# Fitting a minibinder to the helical face of a chemotaxis protein

The surface this binder covers is mostly helical, with leucines, isoleucines and valines lying among polar and charged side chains. It belongs to a methyl-accepting chemotaxis protein from Ruthenibacterium lactatiformans, and the sequence here may be just one domain.

Target: MNKVRRTQIQRVSDSISNIIAEIETIRDEEDEARESMPENLVGSERHETSEVASDTLQDTIDLLEESVERLSEIS

Starting minibinder, 92 residues long: GDDDEDLKSYLEEFEEFFKEAIRRVKRAASNFPKGGSGSIMERIERALKRAPREIDDLFEELIEEKDEDPRRRRKKKKSRKKKRKRRRRRKK

Folding the sequences together gives this model.
Amino acid sequence: MNKVRRTQIQRVSDSISNIIAEIETIRDEEDEARESMPENLVGSERHETSEVASDTLQDTIDLLEESVERLSEIS
Amino acid sequence: GDDDEDLKSYLEEFEEFFKEAIRRVKRAASNFPKGGSGSIMERIERALKRAPREIDDLFEELIEEKDEDPRRRRKKKKSRKKKRKRRRRRKK
């Protein structure tokens, strides 16, 4: 693999890493909002929906991090 | 060279894998609280749109497939048959 292709693959990897950071920020904001909920909302449907959203965002982060790792293996 | 075809195939498989991950994120976004939903959903959609476009752009640069007219892709399929005839004279 030559340097031009390696650079192009690195640009894709960088773009995915930027998206990971944005999704991590959204997950952190959702976690913060959920932790700020009044105690009487704990166990509510709204609180549970927030937990599921954070879990799904984490699963997506894990998939995108795997994508970056796969790209680094061929660069 | 032939190395270009192997990399292209790998990137196509990677693109499908990545698009599946995006579909999962879009499903999760529908579960977000609606109170700030316009902003949160917009941020997620913006992030998810950026990566596929950049990957498509890199594929085009790598393969030089900047065809403005889709009809040119049909010509590519036809030329595949003629390639076999030219090789006929090069017997071991």
């Amino acid at each position: 693999m030559n340097k031009v292709r390696r650079t192009q693959i690195q640009r894709v990897s960088d773009s995915i890493s930027n998206i990971i950071a944005e999704i991590e920020t959204i997950r952190d904001e959702e976690d913060e909002a959920r932790e700020s909920m009044p105690e009487n909302l704990v166990g509510s449907e709204r609180h549970e929906t927030s937990e599921v959203a954070s879990d799904t965002l984490q699963d997506t982060i894990d998939l995108l991090e795997e994508s970056v790792e796969r790209l680094s293996e061929i660069s | 060279g032939d190395d270009d075809e192997d990399l292209k195939s790998y990137l196509e498989e990677f693109e499908e894998f990545f698009k599946e991950a995006i579909r999962r994120v879009k499903r999760a976004a529908s579960n977000f609280p609606k109170g700030g939903s316009g902003s949160i959903m917009e941020r997620i959609e913006r992030a998810l749109k950026r990566a596929p476009r950049e990957i498509d752009d890199l594929f085009e640069e790598l393969i030089e497939e900047k065809d403005e007219d889709p009809r040119r892709r049909r010509k590519k399929k036809k030329s595949r048959k003629k390639k076999r005839k030219r090789r006929r004279r090069r017997k071991k």

All structures and binding effects here are computed, and none is measured in a laboratory. Each mutant is built on the working design, meaning the best so far, and is compared with it.

## Y10L, F14V and N31L

Problem: What do Y10L, F14V and N31L do in the binder's first helix?

Solution: Predicted binding is improved, and this becomes the working design. The starting binder cannot be placed reliably on the target. Now its Leu10 lies against target Arg70, Leu71 and Ile74, its Val14 against Ser67 and Leu71, and its Leu31 against Val52. Aliphatic side chains spread along the helix plausibly help seat it, though no single substitution can be credited.

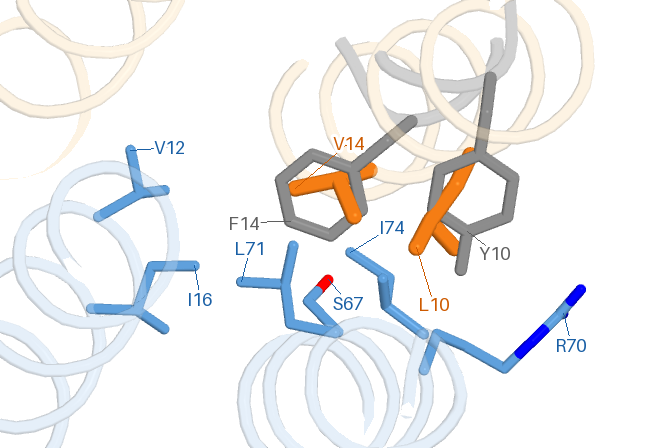
F14V and Y10L near target Ser67, Arg70, Leu71 and Ile74, with old side chains in gray, new ones in orange and target residues in blue. Each close-up shows one of several predicted models, with close polar atoms joined by dashes; the text goes by what most predictions agree on, which may be fewer bonds.

## L31Q, F32E and L58I

Problem: How does the binder take L31Q, F32E in the adjoining loop, and L58I in the second helix?

Solution: Predicted binding is essentially unchanged, so none is kept. Binder Gln31 loses target Val52, position 32 trades target Ala53 for Thr49, and position 58 adds target Arg11 to Gln8 and Val12. Binder Glu61 also forms a salt bridge with Arg11, so gains and losses may cancel.

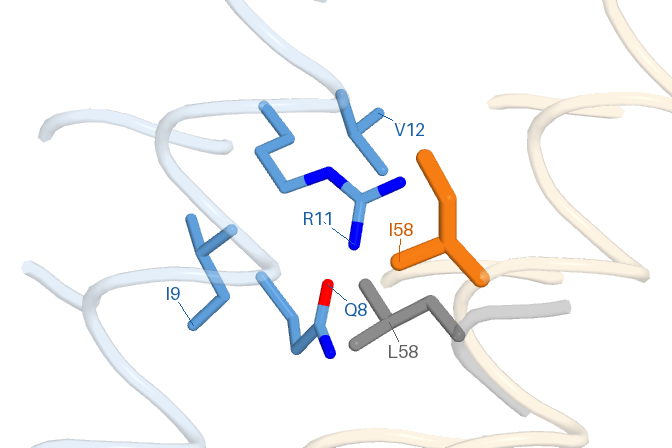
L58I beside target Gln8, Ile9, Arg11 and Val12.

## R27K, G38A and A51I

Problem: What comes of R27K in the first helix with G38A and A51I in the second?

Solution: The mutant outperforms in silico, and all three carry forward. Binder Ala51 only grazes target Ile19, whereas the longer Ile51 rests on both Ile16 and Ile19, a natural hydrophobic match. Binder Lys27 gains target Thr56, while position 38 has no lasting contact either way. Better packing is a likely explanation, but the individual effects are not separated.

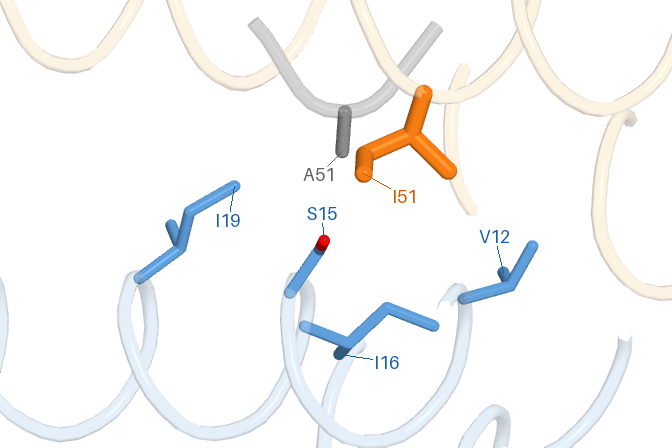
A51I with target Val12, Ser15, Ile16 and Ile19.

## I44F and A47F

Problem: How do two aromatic rings, I44F and A47F, suit the second helix?

Solution: Predicted binding is reduced, and both are dropped. Binder position 44 keeps target Ile23 and Ile26 and swaps Glu22 for Leu57, while position 47 leaves hydrophobic target Ile19 for charged Glu22. The binder's first helix also loses contacts with target Thr56, Asp59 and Leu63, suggesting that bulk on one helix disturbs the seating of the other.

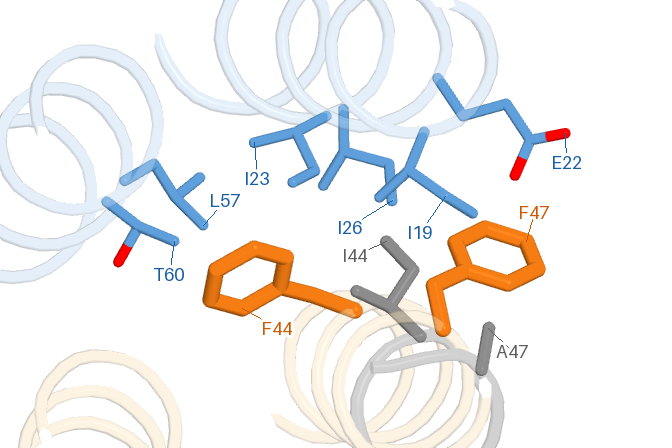
I44F and A47F among target Ile19, Glu22, Ile23, Ile26 and Leu57.

## R24N

Problem: What does R24N alone do in the first helix?

Solution: It improves predicted binding and joins the working design. Binder Arg24 forms a salt bridge with target Asp59; Asn24 gives that up and sits against target Thr56. A compact side chain may fit better between closely packed helices. Still, other contacts disappear too, so the contacts do not fully explain the gain.

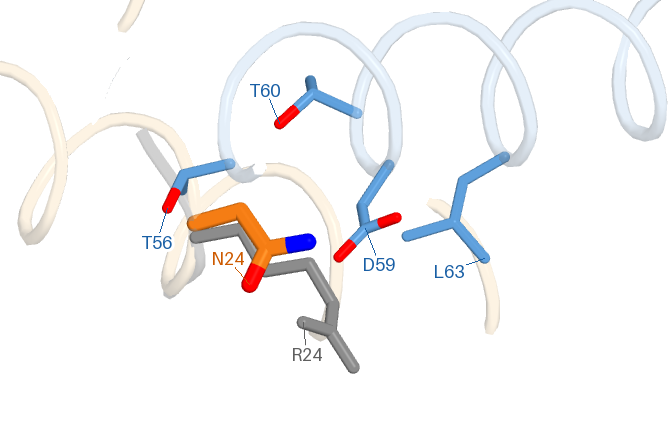
R24N near target Thr56, Asp59, Thr60 and Leu63.

## A28R and L62E

Problem: What if each helix receives a new charge, through A28R and L62E?

Solution: The pair underperforms in silico and is discarded. Binder Ala28 touches target Thr56 and Leu57, but Arg28 retains only Thr56. Binder Glu62 replaces leucine's packing on target Arg5 with a salt bridge, and the whole binder shifts. Arginine may be too large for the alanine's space, although either substitution could be responsible.

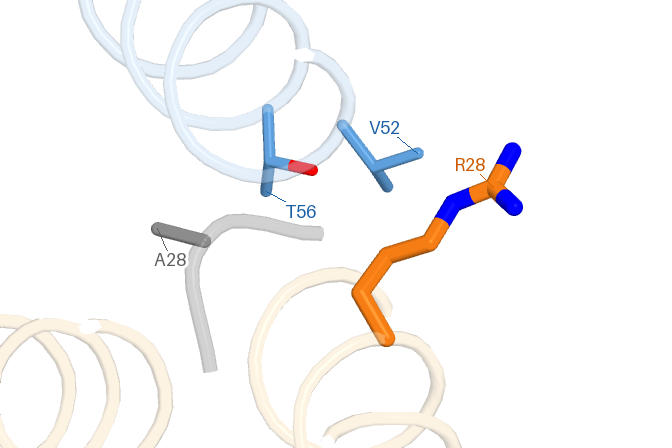
A28R by target Val52 and Thr56, with the old binder overlaid on the new pose.

## V14I

Problem: Does one extra carbon in the first helix, V14I, matter?

Solution: Yes, predicted binding is improved, and the isoleucine stays. Both side chains contact target Ser67, Arg70 and Leu71, so isoleucine probably fills the same site more completely. Further along, binder Ala21 regains target Leu64, and binder Phe32 regains target Ala53.

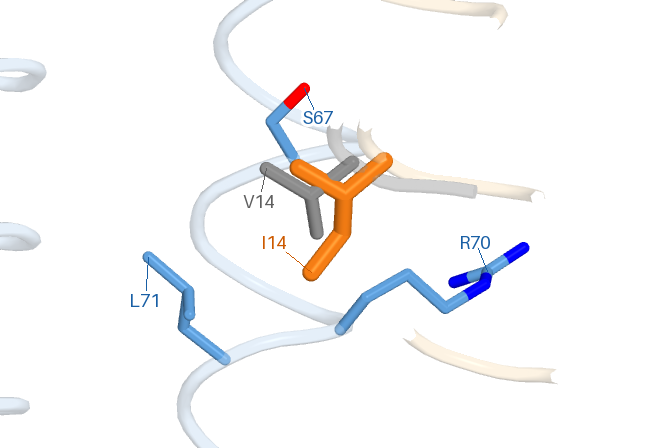
V14I with target Ser67, Arg70 and Leu71.

## E54R

Problem: What follows from the charge reversal E54R in the second helix?

Solution: Predicted binding stays about level, and the binder keeps Glu54. The glutamate hardly reaches target Val12, while arginine lies against it and hydrogen-bonds to target Ser15. The cost of ordering and desolvating a flexible, charged side chain may offset those additions.

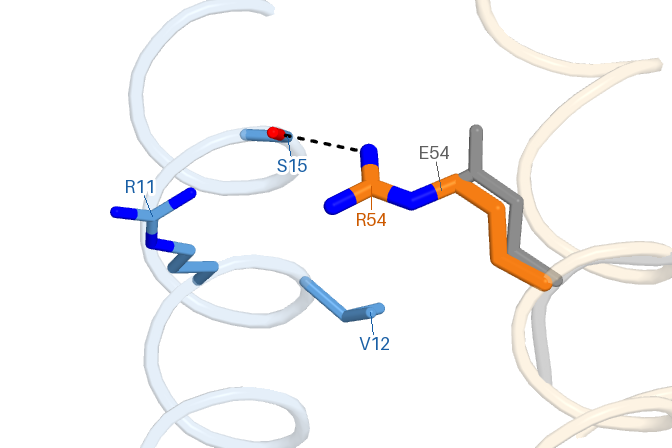
E54R near target Arg11, Val12 and Ser15.

## L58Y

Problem: How does the second helix respond to L58Y?

Solution: This mutant underperforms in silico and is set aside. Binder Leu58 contacts target Gln8 and Ile9, but tyrosine keeps only Gln8. Target Arg5 also exchanges binder Leu62 for Phe59 as a packing partner. The long, flat ring seems a poorer fit against the target's Ile9 than a branched aliphatic group.

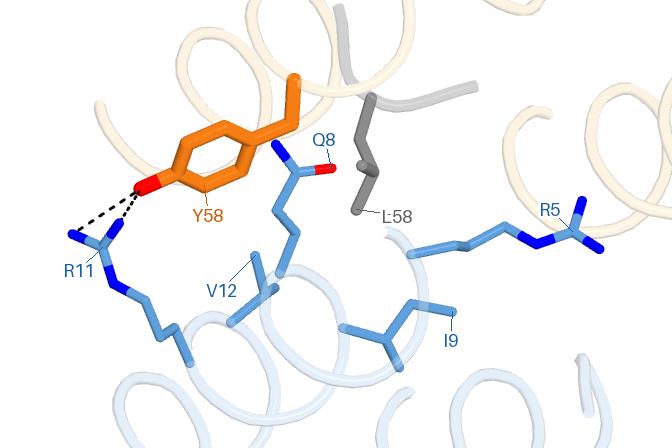
L58Y beside target Arg5, Gln8, Ile9 and Val12.

## M41E

Problem: What is the effect of M41E, early in the second helix?

Solution: Predicted binding is sharply reduced, so methionine remains. Binder Met41 spans target Ile26 and Leu57, whereas glutamate makes no stable contact, and several first-helix contacts vanish as well. A carboxylate is costly to bury against hydrocarbon, which suggests that this substitution removes a hydrophobic anchor.

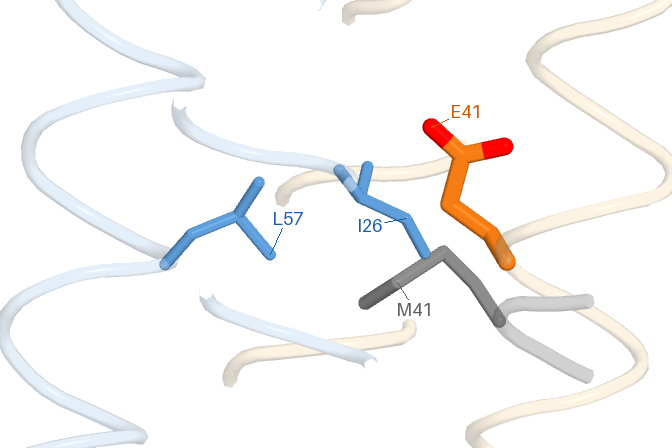
M41E with target Ile26 and Leu57.

## E20R, L31Q and E65S

Problem: How do E20R and L31Q in the first helix combine with E65S in the second?

Solution: They underperform by a wide margin in silico, and none is adopted. Binder position 20 still touches target Leu63. However, binder Gln31 only skims target Thr49, Val52 and Ala53, where leucine packs, and binder Ser65 lacks glutamate's salt bridge to target Arg5. Loosening two distant sites together may be the trouble. L31Q also appears in an earlier neutral mutant, so it cannot simply take the blame.

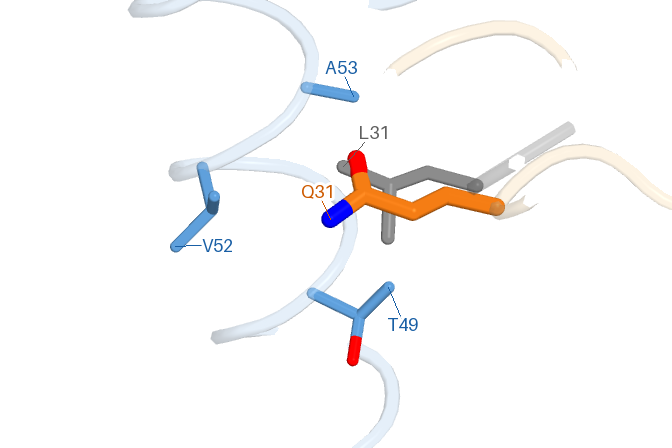
L31Q near target Thr49, Val52 and Ala53.

## G1H, I14V and F17R

Problem: What happens with G1H at the N-terminus plus I14V and F17R in the first helix?

Solution: Predicted binding is greatly reduced, and the working design stands. Binder position 1 has no steady contact before or after. Binder Val14 undoes an earlier gain and loses target Arg70. Binder Phe17 covers target Leu63, Glu66 and Ser67, while Arg17 keeps only Glu66, forming a salt bridge but approaching the target's positive Arg70. Lost packing and charge repulsion probably outweigh the new ion pair.

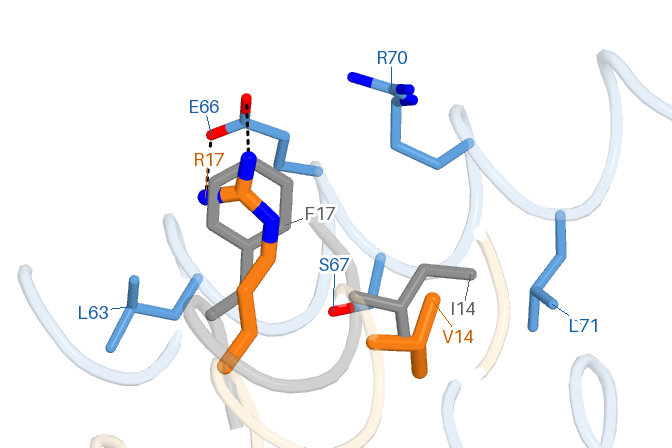
F17R and I14V among target Leu63, Glu66, Ser67, Arg70 and Leu71.

## E16I and L58I

Problem: What does one new isoleucine per helix, E16I and L58I, bring?

Solution: The mutant outperforms in silico and becomes the working design. The contacts do not show why: binder position 16 has no regular partner on the target in either form, and binder Ile58 meets target Gln8 and Ile9 just as leucine does. Neither substitution is tested alone.

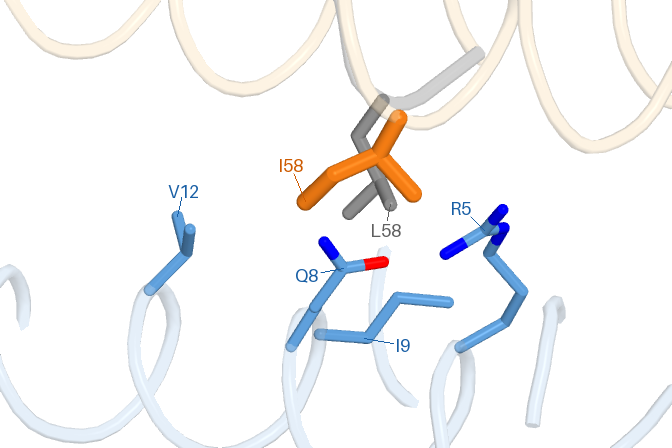
L58I with target Arg5, Gln8, Ile9 and Val12.

## N24S, I44V and E54N

Problem: How do smaller side chains fare, with N24S in the first helix and I44V and E54N in the second?

Solution: Predicted binding is strongly reduced, and all three are left behind. Binder Ser24 has only a faint touch on target Thr56, where asparagine packs, and position 54 goes from brushing target Val12 to brushing Ser15. Binder Val44 adds target Ile26 and Leu57 to Ile23, but the pose changes, separating binder Ile14 from target Arg70 and binder Phe17 from target Leu63. That rearrangement may cost more than the local gains return.

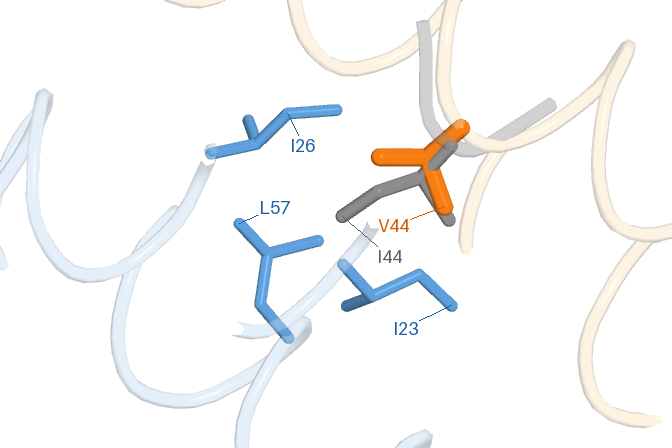
I44V by target Ile23, Ile26 and Leu57, with the old binder overlaid on the new pose.

## L10H and E20K

Problem: What do L10H and E20K change along the first helix?

Solution: Predicted binding is roughly unchanged, and neither is retained. Binder position 10 keeps target Arg70 and exchanges Glu73 for Ile74. Binder position 20 touches target Leu63 as glutamate, lysine or, earlier, arginine, so that contact probably relies on the carbon stem they share.

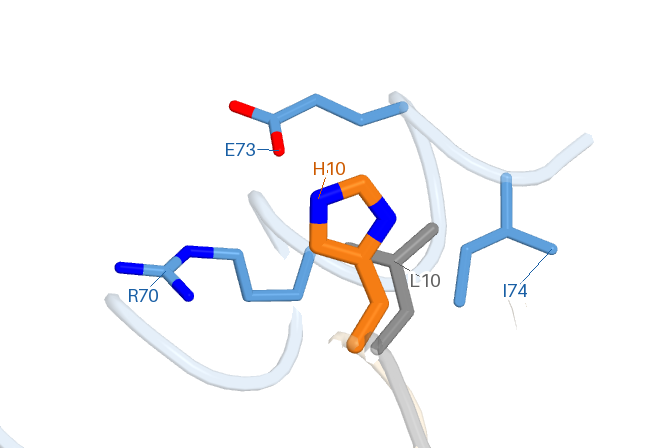
L10H near target Arg70, Glu73 and Ile74.

## E65D

Problem: Does shortening an acid late in the second helix, E65D, make a difference?

Solution: The mutant performs about equally in silico, so glutamate stays. Binder Glu65 hydrogen-bonds to target Asn2 and pairs with Arg5, while aspartate holds neither. Those polar links may be worth little, or new packing by binder Ile58 and Phe59 on target Arg5 may compensate.

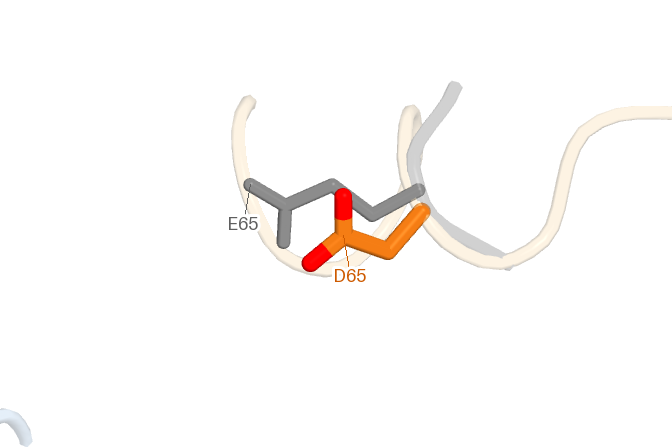
E65D, with the old binder overlaid on the new pose and no target residue near enough to draw.

## The resulting design

The best design overall is the one reached with E16I and L58I, and it far outperforms the start in silico. It carries Y10L, F14I (by way of valine), E16I, R24N, R27K, N31L, G38A, A51I and L58I, and its interface is predicted with confidence.

Final sequence: GDDDEDLKSLLEEIEIFFKEAIRNVKKAASLFPKGGSASIMERIERALKRIPREIDDIFEELIEEKDEDPRRRRKKKKSRKKKRKRRRRRKK

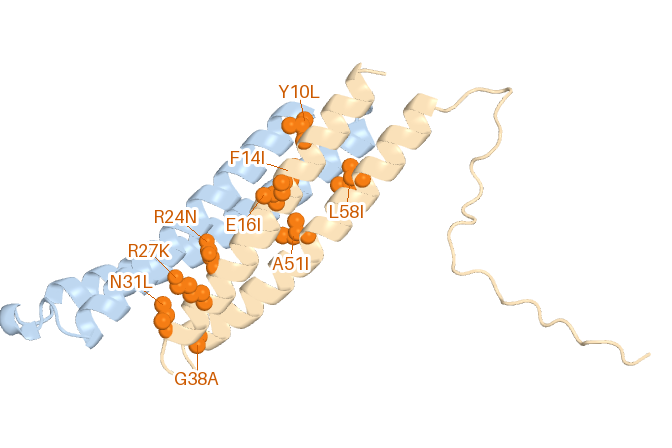
The final complex, with the target in pale blue, the binder in pale orange and side chains that differ from the start as orange spheres.

## What this target wants from a binder

The predictions favor two helices presenting a closely fitted, largely hydrophobic face. On the binder's first helix, Ile14 and Phe17 cover the target stretch from Leu63 to Leu71, with isoleucine preferred over valine at 14. Compact Asn24, preferred over arginine, and Ala28 sit against target Thr56, and binder Leu31 covers the patch around target Val52.

On the second helix, the clearest predicted need is a nonpolar side chain such as Met41 against target Ile26 and Leu57. Binder isoleucines 44, 51 and 58 continue that face over target Ile23, Ile16 and Ile9, respectively, though their support comes from combined substitutions. Binder positions 10, 20, 54 and 65 each tolerate at least one alternative.

The predictions argue against burying a charge at binder position 41 or placing tyrosine at 58. With less certainty about individual causes, they also disfavor arginine at 17 or 28, paired phenylalanines at 44 and 47, and shrinking 24, 44 and 54 together. Above all, they favor preserving snug packing across both helices over adding a salt bridge at its expense.